Designing a minibinder against limonene-1,2-epoxide hydrolase

Target, limonene-1,2-epoxide hydrolase: MNNTTRALKFIEHWNNRDIDGIMDAMTDDCFYHNIPMDPQRGKEEIRPSLEAFIQMASNIEWIVHNIAENSDGIVLTERTDRFEINGQWMDILVMGVMEFKDGLICNWRDYFDMKAYEAETAKVLG
Starting binder: MTPEEKKERKKKLIKLVRKTVEAEKKGASPEVLEKIKDEARKLAENKEDLDPQEIFLFAAILNA

Every structure here, and every rise, fall or tie in binding, is a computed estimate, not a measurement.

What happens when R18, in the binder's first helix, is swapped for another positively charged residue, lysine? Against the starting design, which serves as the first reference, R18K is predicted to bind about equally well. R18 lies against the target's P48; K18 gives up that contact and forms a salt bridge with the target's E44 instead. One modest contact probably stands in for the other. The reference stays as it is.

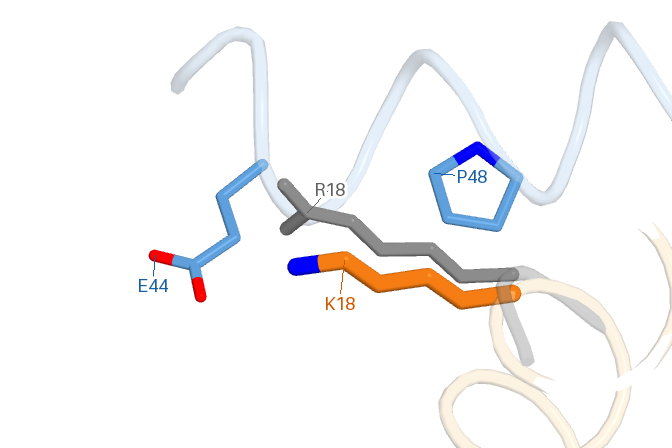
R18K, with the old side chain in gray, the new one in orange and the target's E44 and P48 in blue. Dashes in these pictures mark polar contacts in a single prediction; the description keeps to bonds found in a majority of the models.

Does it matter which positive charge sits at position 10, nearer the start of the same helix? K10R leaves predicted affinity essentially unchanged. K10 makes a salt bridge with the target's D38, and R10 keeps it while also resting against that residue. The charge pairing was already in place, which may be why the extra contact adds little. K10 is kept.

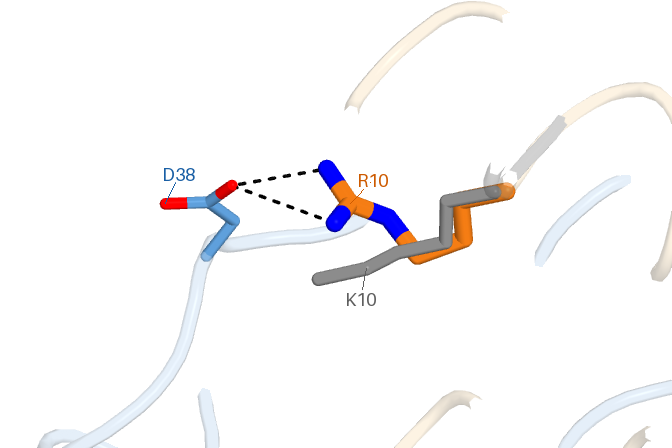
K10R beside the target's D38.

F56 sits in the binder's third helix, among the target's A52, F53, M56, I85 and L125. What does a larger aromatic do there? F56W is expected to be a stronger binder than the reference. W56 keeps F53, M56, I85 and L125, adds M90, T121 and V124, and hydrogen-bonds to Y117, though it gives up A52. The likely reason is size: the broader ring system reaches more of a largely greasy pocket. F56W is carried forward as the new reference.

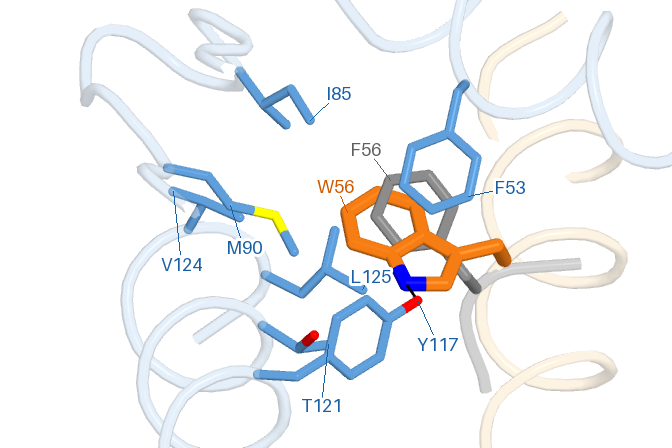
F56W among the target's F53, I85, M90, Y117, T121, V124 and L125.

With W56 in place, can position 18 do without its charge altogether? R18N is predicted to bind about as well as the reference. R18 now both touches the target's P48 and forms a salt bridge with E44; N18 only grazes P48. The replacement also removes a close approach between the binder's K25 and the target's R47, two positive charges, and that relief may offset the loss. R18 stays.

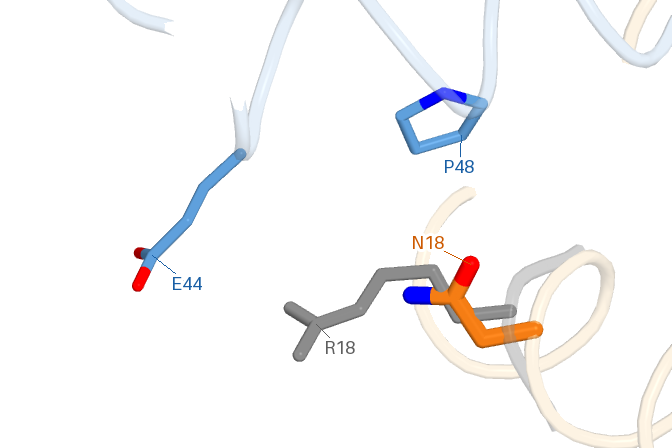
R18N near the target's E44 and P48.

What if E24, further along the first helix, is shortened by one carbon but keeps its negative charge? E24D makes no real difference to predicted binding. E24 merely brushes the target's Q55, and D24 has no lasting contact with the target, so there was probably little to lose. The reference is unchanged.

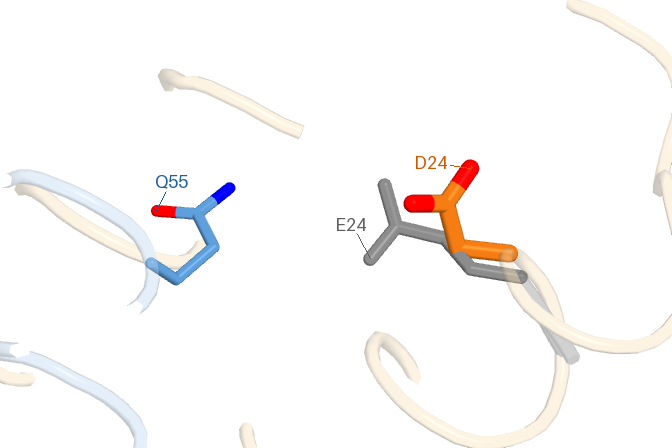
E24D, with the target's Q55.

N63, near the end of the third helix, lies against the target's M56. Would a greasy leucine suit that neighbor better? N63L ranks far lower than the reference, a large predicted loss. L63 still touches M56, while W56 elsewhere in the binder loses its contact with the target's V124. That single lost contact hardly accounts for so large a drop; the contacts leave most of it unexplained. N63 is retained.

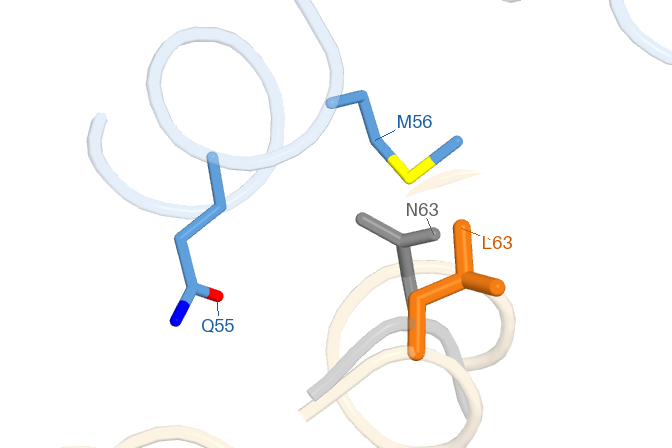
N63L, with the target's Q55 and M56.

Does position 56 need an aromatic ring, or would a small greasy side chain do? W56V is predicted to weaken binding. V56 touches only the target's F53 and M56, losing I85, M90, T121, V124, L125 and the hydrogen bond to Y117; the binder's N63 also loses M56. Valine is probably too small to fill the space that tryptophan occupies. W56 remains.

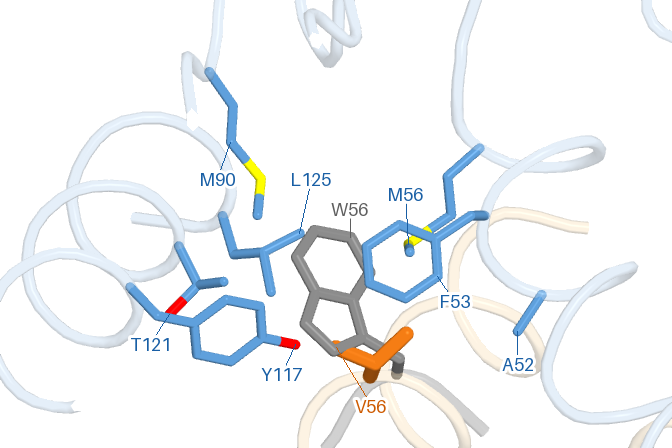
W56V, with the target's A52, F53, M56, M90, Y117, T121 and L125.

A59, in the third helix, touches the target's M56 and L125. Does a longer, flexible side chain gain more there? For A59M, predicted binding is weaker than the reference. M59 keeps M56 but loses L125, so the added bulk brings no new contact. It may simply fit poorly in a space that alanine already suits. A59 is kept.

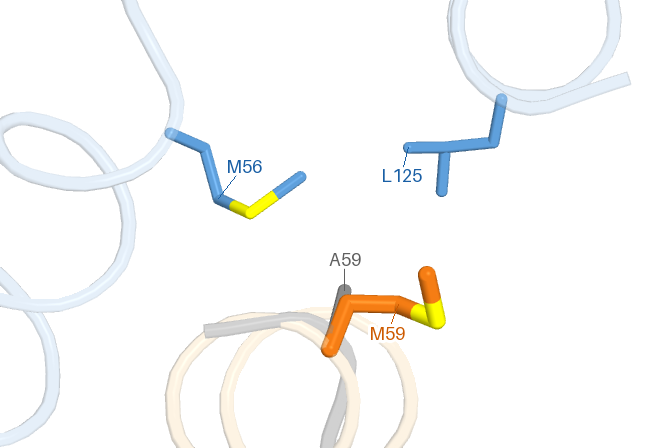
A59M beside the target's M56 and L125.

L57, next to W56, only skims the target's P48, S49 and A52. Could a polar side chain do more? L57Q ranks lower than the reference. Q57 does gain a hydrogen bond to S49, but the binder's R18 loses P48 and W56 loses V124. One new polar contact apparently doesn't make up for losing greasy surface here and contacts nearby. L57 stays.

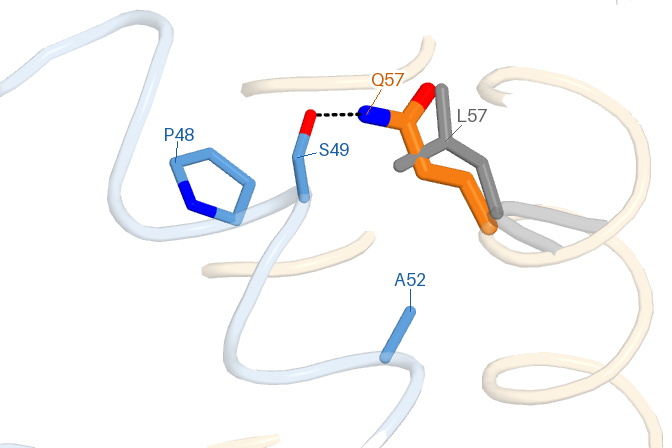
L57Q, with the target's P48, S49 and A52.

At the start of the third helix, Q53 lies against the target's M37, and its side chain hydrogen-bonds to the backbone of D38. What does a negative charge of nearly the same size do? With Q53E, predicted affinity decreases. E53 keeps M37 but loses the hydrogen bond, and the binder's K10 loses its salt bridge with D38. Placing a negative charge near the acidic D38 is a plausible cause. The reference still has Q53.

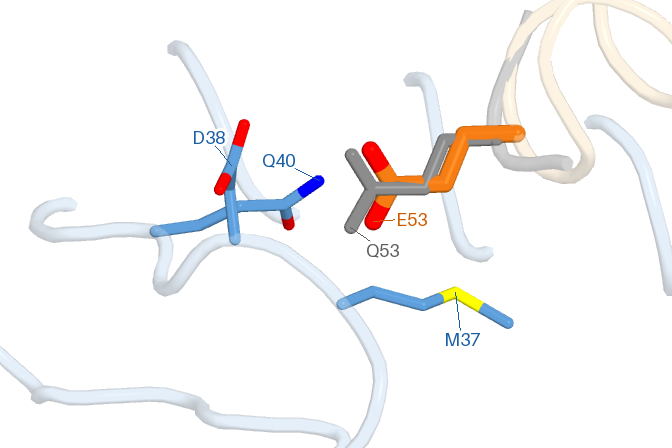
Q53E, with the target's M37, D38 and Q40.

One position earlier, P52 touches the target's M37 and M114. What does a branched, greasy isoleucine offer instead? P52I is predicted to strengthen binding. I52 keeps both methionines and adds Y117, E118 and T121, while W56 gains a hydrogen bond to T121. The binder's D51 also moves out of its close approach to D38, a like charge. The larger greasy side chain probably covers more of this surface. P52I joins F56W in the new reference.

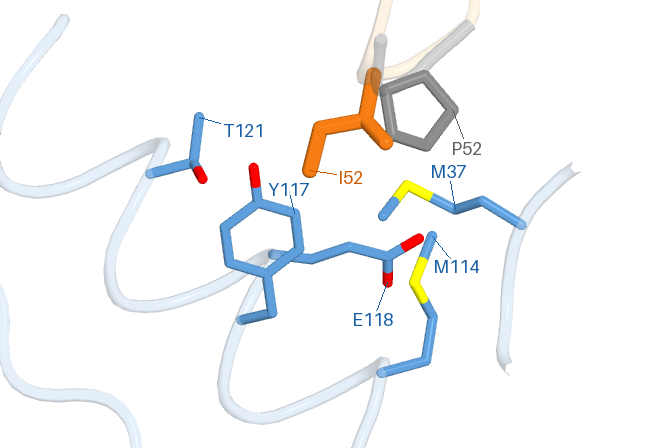
P52I among the target's M37, M114, Y117, E118 and T121.

K42 is in the second helix, away from the target. Does removing its charge matter? K42A is predicted to bind just as well as the reference. Neither side chain has a steady contact with the target, which fits the lack of change. K42 is left in place.

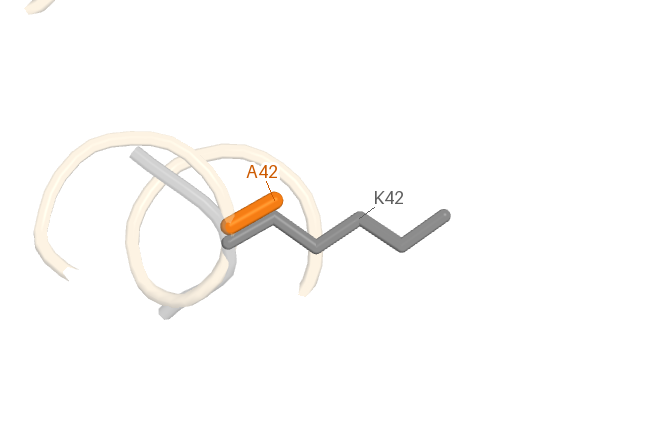
K42A, a site with no target residue close enough to be drawn.

K7, near the start of the first helix, also lacks a steady target contact. Does arginine's longer reach find one? K7R comes out level with the reference in predicted binding. R7 makes no steady contact either, and the charge is the same. K7 stays.

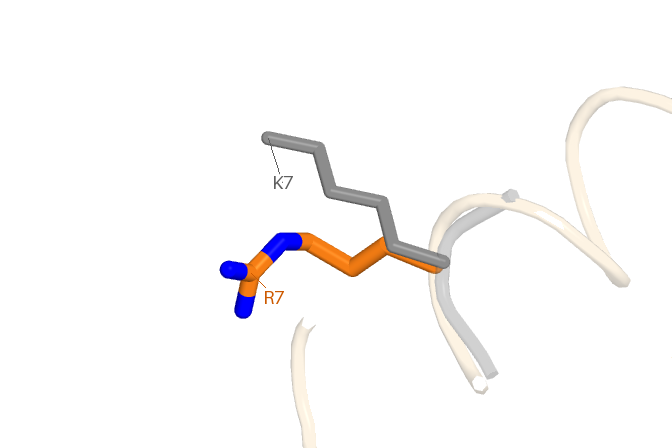
K7R, a site with no target residue close enough to be drawn.

A60 sits against the target's A52 in the third helix, and its backbone hydrogen-bonds to Q55. Is there room for a bulky isoleucine? A60I is expected to be a far weaker binder than the reference. The model gives no trustworthy placement of this variant on the target, so no new contacts can be read from it. Crowding is the likely explanation, since alanine is already close to the target. A60 is kept.

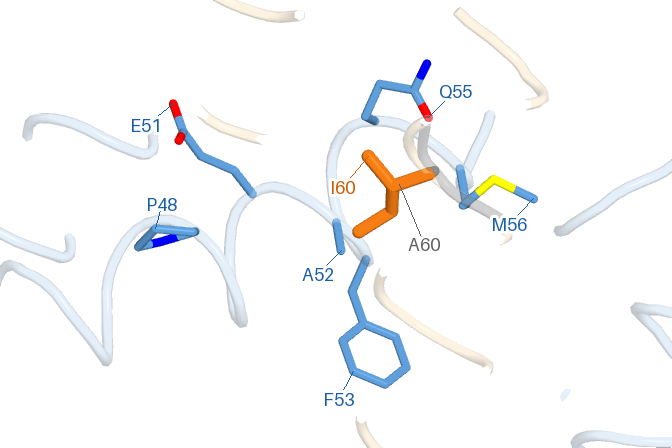
A60I, laid onto the earlier design's pose, with the target's P48, E51, A52, F53, Q55 and M56.

V17, in the first helix, touches only the target's P48. What does a longer greasy side chain do at this spot? V17M ranks higher than the reference. M17 keeps P48 and also reaches E51 and A52. Its extra length probably lets it cover more of the target. V17M is carried forward with F56W and P52I.

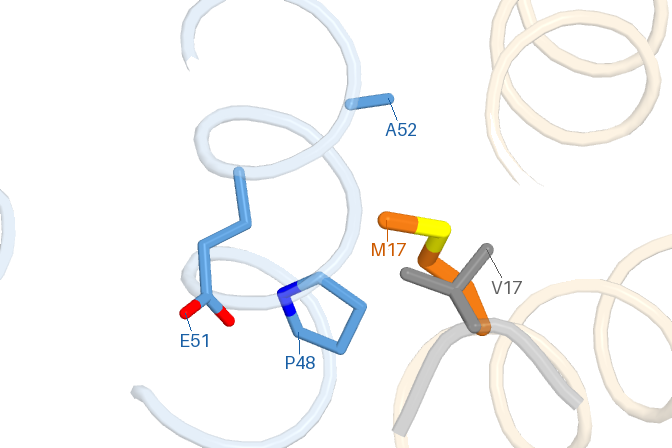
V17M beside the target's P48, E51 and A52.

I14, one turn earlier in that helix, also meets P48. What if this greasy residue becomes a long, positively charged one? I14K is predicted to be a stronger binder than the reference. K14 still touches P48, forms a salt bridge with the target's E45 and hydrogen-bonds to Q40. Nearby, M17 and E24 both gain contact with Q55, E24 through a hydrogen bond, though A60 loses its backbone hydrogen bond to that residue and R18 now sits close to the like-charged R47. The favorable charge pairing with E45 likely outweighs those costs. I14K is carried forward.

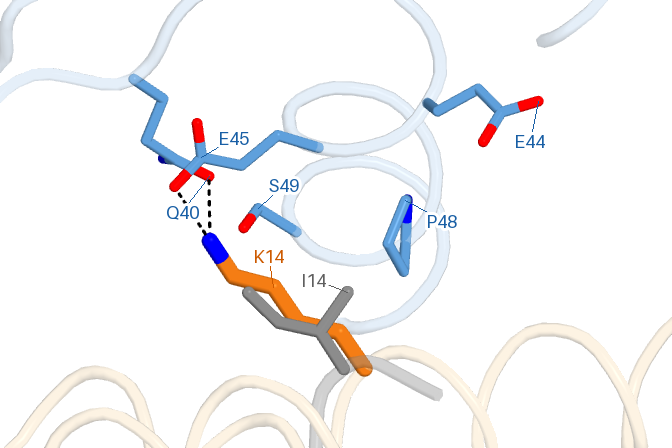
I14K, with the target's Q40, E44, E45, P48 and S49.

The best design overall is therefore the starting binder with I14K/V17M/P52I/F56W, and its predicted gain over the start is large.

Best design: MTPEEKKERKKKLKKLMRKTVEAEKKGASPEVLEKIKDEARKLAENKEDLDIQEIWLFAAILNA

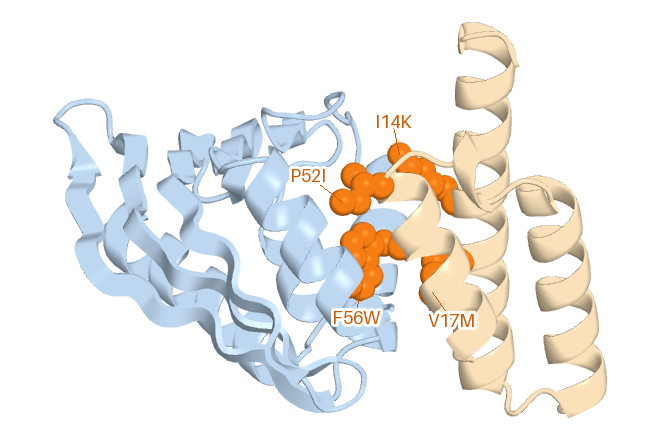
The whole final complex, with the target in pale blue, the binder in pale orange and the side chains that differ from the start as orange spheres.

What, then, do the predictions favor against this target? The third helix carries the core of the interface. Position 56 wants a large aromatic: tryptophan outranks both phenylalanine and valine, and it reaches F53, M56, I85, M90, T121, V124 and L125 while hydrogen-bonding to Y117 and T121. Position 52 favors greasy isoleucine over proline, against M37, M114, Y117, E118 and T121.

Around those two, the helix tolerates little. Positions 59 and 60 favor small alanine, with methionine worse at the first and isoleucine much worse at the second. Position 57 favors greasy leucine over polar glutamine. Position 53 favors neutral glutamine, and a negative charge near D38 is best avoided. Position 63 favors asparagine strongly over leucine, for reasons the contacts don't settle.

On the first helix, side chains with reach do well. Position 17 favors methionine over valine, along P48, E51, A52 and Q55, and position 14 favors lysine over isoleucine, where it can pair with E45. Position 10 accepts either positive residue tried, opposite D38. Position 18 is forgiving, with arginine, lysine and asparagine all level, and position 24 shows no preference between glutamate and aspartate, although that was tried before E24 gained its hydrogen bond to Q55. Changes at positions 7 and 42, away from the target, are not expected to help or harm.